A tryptophan at the very end of the chain marked one edge of the binding site on the target, a DUF968 domain-containing protein from Gammaproteobacteria.

Target sequence: MKISEKEHLNKLSDMGCIVCRNIGYGDSPAEIHHLRKGCGAGQRASNYRAIPLCPQHHRLGGYGVAIHAGQKEWEKNFGTEEQLLEQALKEIEEGIIW

Starting minibinder, 72 residues: SIEERFNQFVANALRYLREIKSEAEREVVREAFKRFWAKILPRIKRRDRELGERLNAEFNRKLEEKFREYNQ

Folding the sequences together gives this model.
């Protein structure tokens, strides 16, 4: 049975930034980034198609660091949105939370 | 261990406070780390209250010292 959207987003937020964890920086606070691929103009992916990113990797970092500053370069550095989504969904099921 | 994960978490916070040049952005990130820690701390205390209290004191001390250093 699927958990509620609110519970899902809370679990994503509690996981911390997926990029910081992957590159060995450790845990960090996460904002919710909804995947952009496959979305029409003015639409946003479901809450189940989202990944947790810290403010730096989400929006405040520069080109090559924040996904909002240049998604193609970001994906070269850290993995595609879809790869990270697959990882995040597995981590929720496995209970990678503190 | 919880302590190892905590040490990495604090190191990451201090890294960001050191790397971010904008005073306003540092405050945004500092507050985000504090909110995240506030969510995690009760889970630690539920398992080991004394460890949770010790780590909380350490978190607050280290973040306040570093934040003072960068906002002078």
């Amino acid at each position: 049975m699927k958990i509620s959207e609110k519970e899902h987003l809370n679990k994503l937020s509690d996981m911390g930034c997926i990029v910081c964890r992957n590159i060995g920086y450790g845990d960090s606070p996460a904002e919710i980034h909804h995947l952009r691929k496959g979305c029409g103009a003015g639409q946003r992916a479901s809450n189940y198609r989202a990944i947790p990113l810290c403010p730096q990797h989400h929006r405040l970092g520069g080109y090559g660091v924040a996904i909002h500053a240049g998604q193609k370069e970001w994906e070269k550095n850290f993995g595609t949105e879809e790869q990270l989504l697959e990882q995040a969904l597995k981590e929720i099921e496995e209970g990678i939370i503190w | 261990s919880i302590e190892e994960r905590f040490n990495q978490f604090v190191a990451n916070a201090l890294r960001y406070l050191r790397e971010i040049k904008s005073e306003a952005e540092r405050e945004v990130v500092r507050e985000a780390f504090k909110r995240f820690w506030a969510k995690i701390l009760p889970r630690i205390k539920r398992r080991d209250r004394e460890l949770g209290e010790r780590l909380n004191a350490e978190f607050n001390r280290k973040l306040e010292e570093k934040f003072r250093e960068y906002n002078q």

The binder laid two helices across a surface that included this tryptophan, W98, along with target D14, Y25, D27 and P29. All structures were computed, and each change in binding reflects a model's assessment of the interface rather than a measurement. Each design was compared with the parent sequence, the best one up to that point.

## Design 1: A32L

The A32L variant showed a loss in predicted affinity. Alanine on the binder's second helix rested on target P29, and leucine also reached target P55. However, binder Y16 lost target C20 and H57, and binder I20 left target Q56, suggesting that the added bulk displaced nearby contacts.

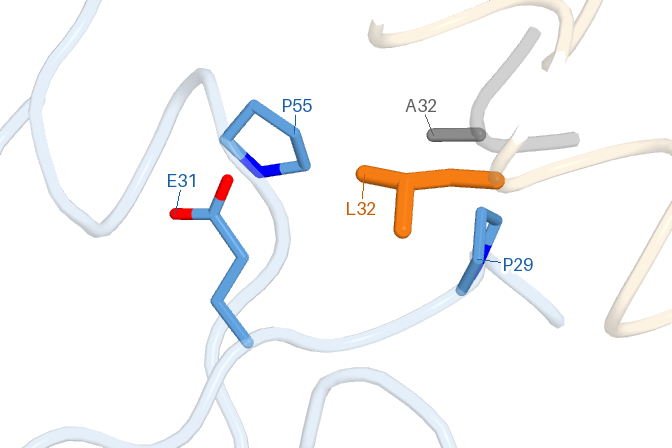
A32L beside target P29, E31 and P55, with the old side chain gray, the new one orange and target residues blue. In every panel, a dashed line is a polar contact in that particular model; some don't hold up in repeat predictions, and the text doesn't count them.

## Design 2: I20S

The I20S variant's predicted grip on the target was tighter than before. Isoleucine in the binder's loop had leaned on target Q56, which serine only grazed. A small polar residue may suit a loop, but no new contact explained the gain. This became the parent sequence.

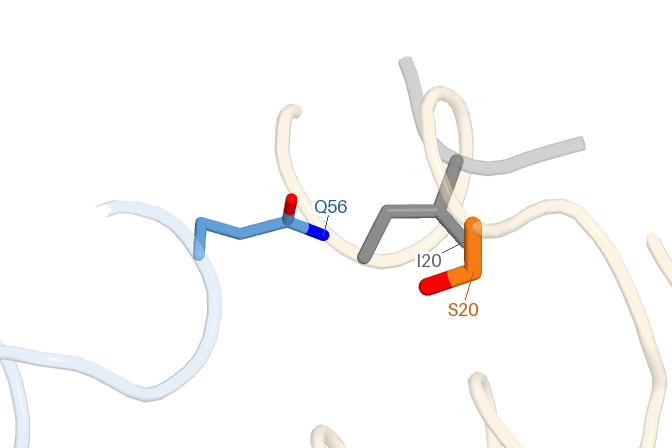
I20S beside target Q56.

## Design 3: K39L

The predicted outcome of K39L for engagement of the target was a loss. Lysine on the second helix had formed a salt bridge with target D14, whereas leucine hardly reached it. Losing this charge pair probably outweighed a new hydrogen bond from binder E25 to target Q56.

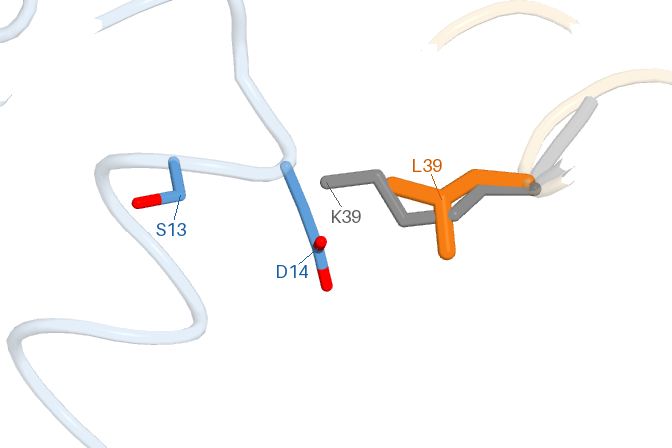
K39L beside target S13 and D14.

## Design 4: F36V+I40F

Grafting F36V+I40F onto the parent sequence greatly loosened its modelled grip. On the second helix, binder F36 had covered target D14, G16, S28 and P29, while binder I40 met target W98. The variant could not be placed reliably, and neither swap could be blamed alone.

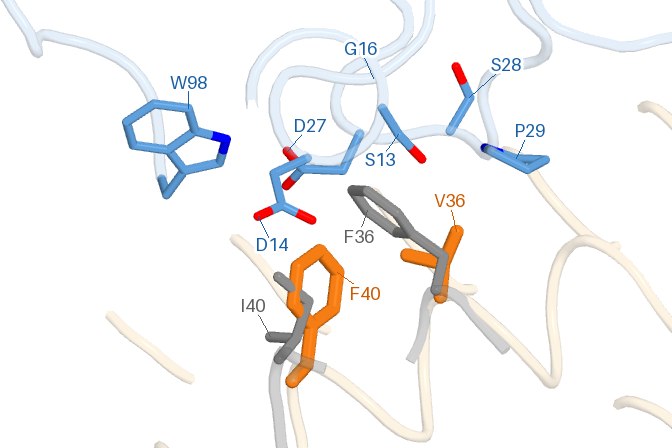
F36V+I40F with target D14, G16, S28, P29 and W98.

## Design 5: F33A

Introduced into the parent sequence, F33A produced a large loss in predicted binding. This second-helix ring had lain against target S28 and P29. No dependable complex emerged, but alanine was presumably too small to replace that packing.

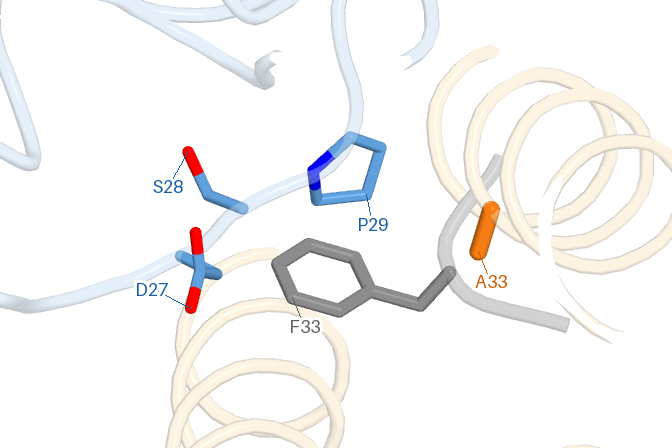
F33A beside target D27, S28 and P29.

## Design 6: R5D

The R5D variant showed a steep loss in predicted affinity. Arginine on the first helix had paired with target D27 and lain against target W98. Aspartate, shorter and possibly repelled by that acid, held no stable contact, and binder I40 and I44 also lost the tryptophan.

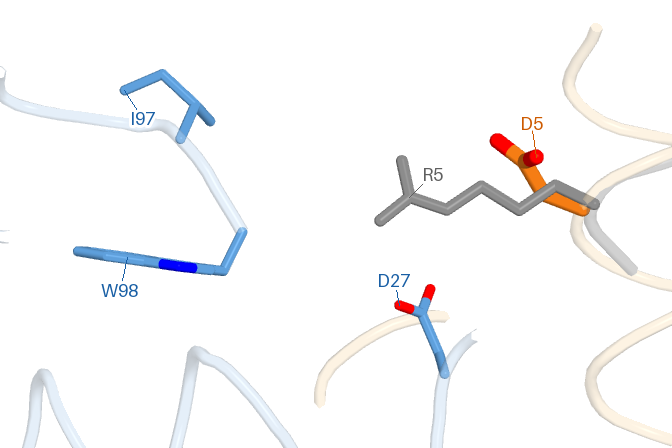
R5D beside target D27, I97 and W98.

## Design 7: R5M+I40V

The R5M+I40V variant's computed grip was far looser than before. Both new side chains still touched target W98, but neutral methionine gave up the salt bridge to target D27, and binder F36 lost target S28. Either the missing charge or the smaller valine could have contributed.

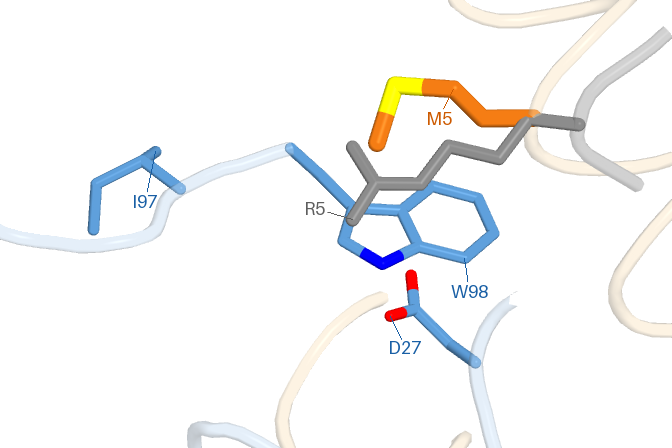
R5M beside target D27, I97 and W98.

## Design 8: R5K+K39E

For R5K+K39E, the expected outcome for target engagement was a large loss. Binder K5 preserved the salt bridge to target D27 and the contact with target W98. Binder E39, however, placed a negative charge beside target D14. Repulsion there was a plausible cause, although the swaps were not tested separately.

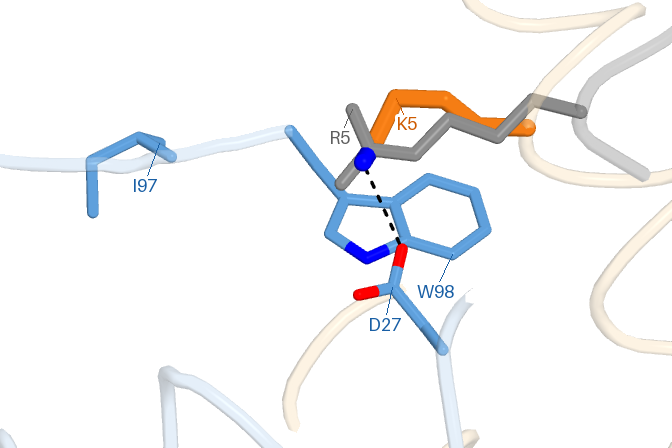
R5K beside target D27, I97 and W98.

## Design 9: E25D

Grafting E25D onto the parent sequence improved its predicted grip. The shorter acid on the second helix still met target L60. Binder K39 regained a hydrogen bond to target S13, while binder Y16 lost one to target H57, a trade that did not clearly explain the gain. The swap was carried forward.

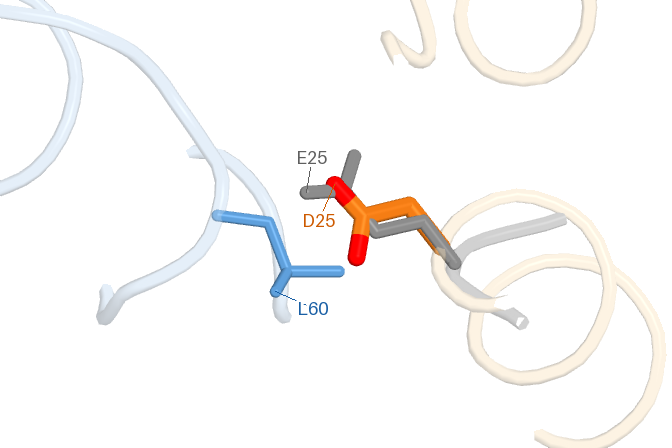
E25D beside target L60.

## Design 10: A32M

Introduced into the parent sequence, A32M produced a large loss in modelled binding. Like leucine, methionine kept target P29 and added target P55, while binder Y16 lost contacts, here with target C20 and Y25. Both results suggested little room at this position.

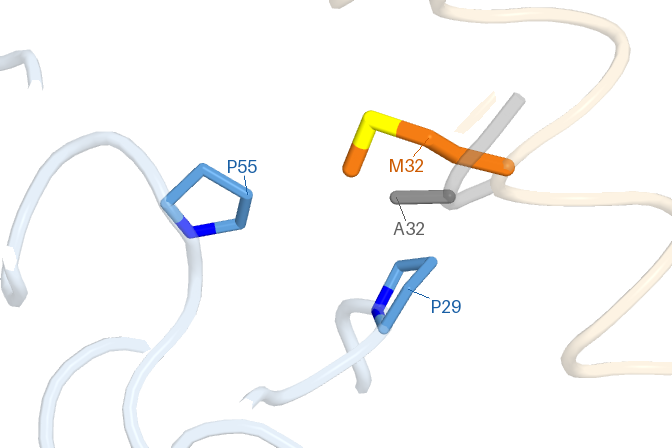
A32M beside target P29 and P55.

## Design 11: K39R

The K39R variant was near parity in predicted affinity. Arginine kept the salt bridge to target D14 and hydrogen-bonded to the backbone of target S13, suggesting that either positive side chain could serve. The parent sequence retained lysine.

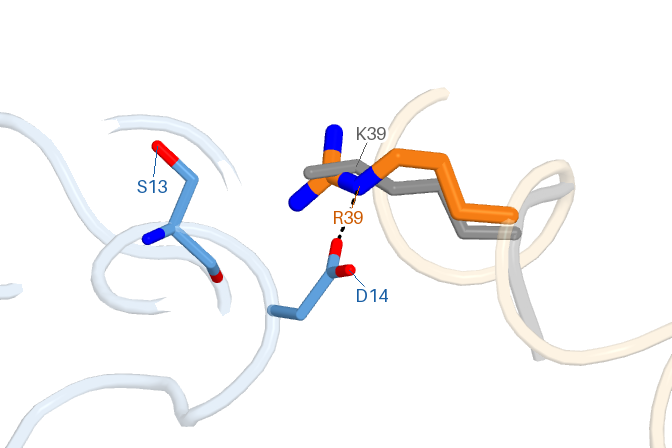
K39R beside target S13 and D14.

## Design 12: Q8Y+V28W

The Q8Y+V28W variant's predicted grip was much looser than before. On the first helix, tyrosine only skimmed target G24, Y25 and G26, as glutamine had. On the second, valine had touched target P55 and L60, but tryptophan kept only the proline, and binder Y16 and D25 also lost contacts. Crowding by tryptophan was plausible, though its effect was not isolated.

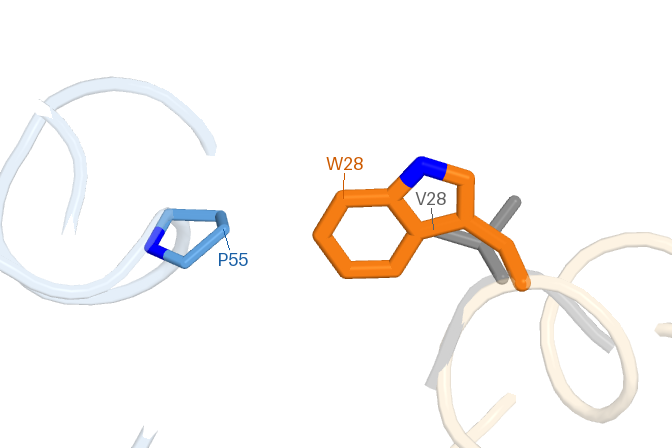
V28W beside target P55, with the old binder overlaid on the new pose.

## Design 13: V28L

The computed outcome of V28L for target engagement was a large loss. Leucine held neither target P55 nor L60, and binder D25 again lost the latter. Since both larger replacements disrupted this patch, valine's compact shape probably mattered more than hydrophobicity alone.

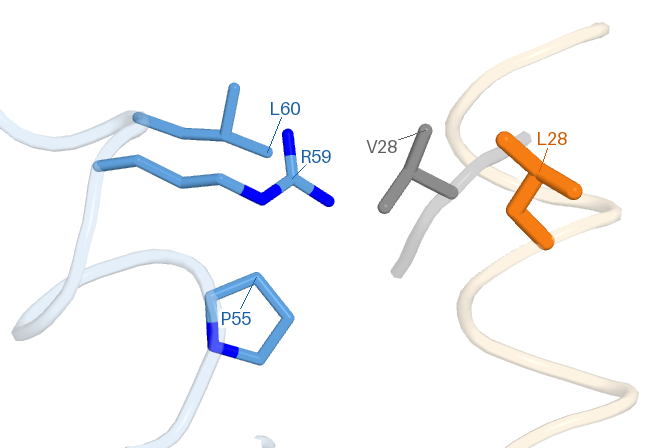
V28L beside target P55, R59 and L60.

## Design 14: R43K

Grafting R43K onto the parent sequence left its predicted grip about unchanged. Arginine on the second helix had only brushed target D14 and I96, so lysine's lack of lasting contact apparently cost little. The swap was not kept.

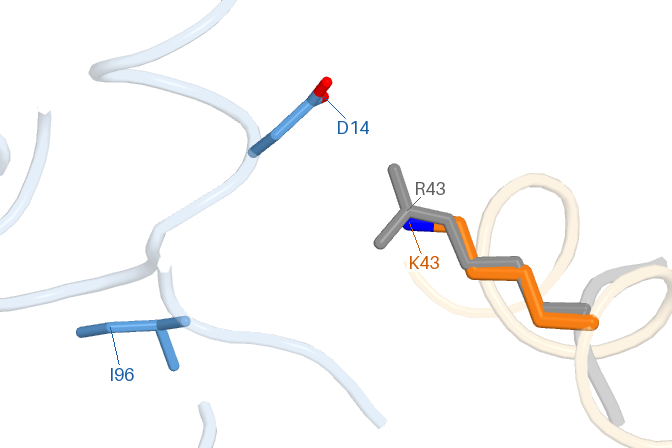
R43K beside target D14 and I96.

## Design 15: I2L+N12F

Introduced into the parent sequence, I2L+N12F produced a large loss in expected binding. Both first-helix swaps added packing, leucine against target W98 and phenylalanine against target C20 and S28 as well as Y25. Asparagine's hydrogen bond to the target D27 backbone disappeared, and binder R5, Y16 and R47 lost contacts. The ring may have been too bulky, but neither swap was tested alone.

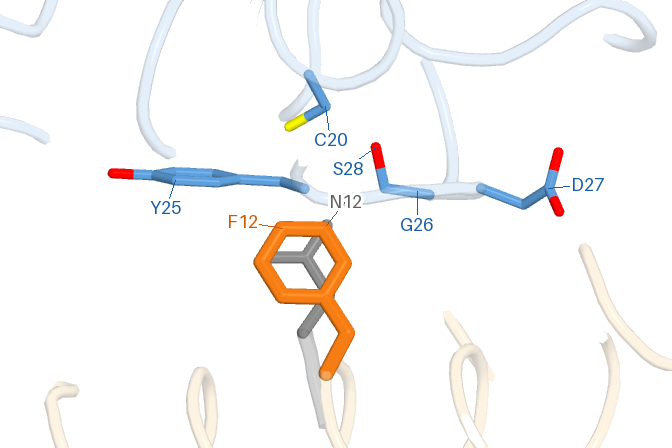
N12F beside target C20, Y25, D27 and S28.

## Design 16: N12L+F36H

The N12L+F36H variant showed a gain in predicted affinity. Leucine stayed against target Y25 without asparagine's bond to the target D27 backbone. Histidine kept most of phenylalanine's packing and added a hydrogen bond to target D27, which lost its salt bridge with binder R5. Binder Q8 gained hydrogen bonds to the backbone of target G24 and Y25. A polar ring may have suited this acidic patch, but the gain could be assigned only to the pair. Both swaps were kept.

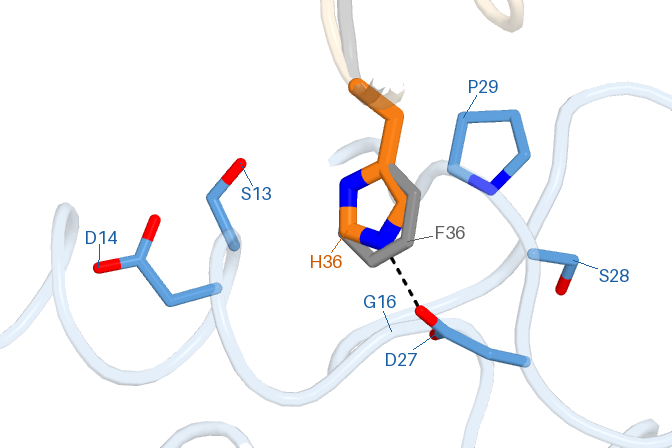
F36H beside target D14, D27, S28 and P29.

## The final design

The best design overall carried N12L+I20S+E25D+F36H and was predicted to bind far better than the start, with a confidently modelled interface.

Final sequence: SIEERFNQFVALALRYLRESKSEADREVVREAFKRHWAKILPRIKRRDRELGERLNAEFNRKLEEKFREYNQ

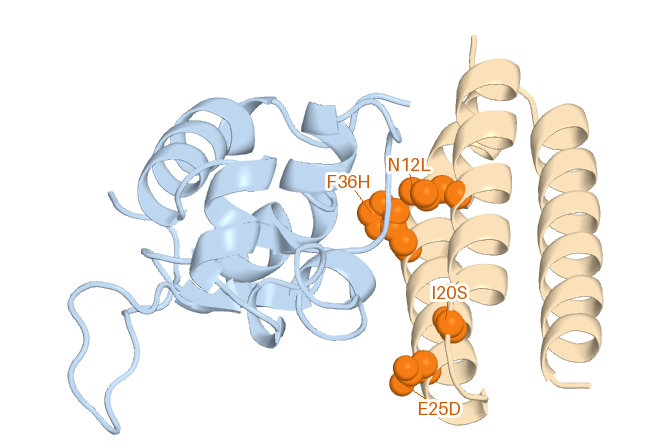
The final complex, with the target pale blue, the binder pale orange and side chains that differ from the start as orange spheres.

## What the predictions favored

The predictions favored surrounding target W98 with binder R5 and the hydrophobic F6, F9, W37, I40 and I44. Target Y25 was met by binder Q8, L12 and R15, while the ring of binder Y16 covered target C20, C54 and Q56. Against target P29, P55 and L60, size appeared decisive: the binder did best with compact valine at 28, small alanine at 32 and a ring at 33.

The target's acids favored lysine or arginine at binder position 39 and, in combination with leucine at 12, a hydrogen-bonding histidine at 36. Serine at 20 and aspartate at 25 were preferred for unclear reasons, and position 43 tolerated lysine. Every design that replaced binder R5 fared much worse, although its salt bridge was absent from the final complex. The predictions argued against acids at binder positions 5 and 39, extra bulk at 28 and 32, and removal of the ring at 33.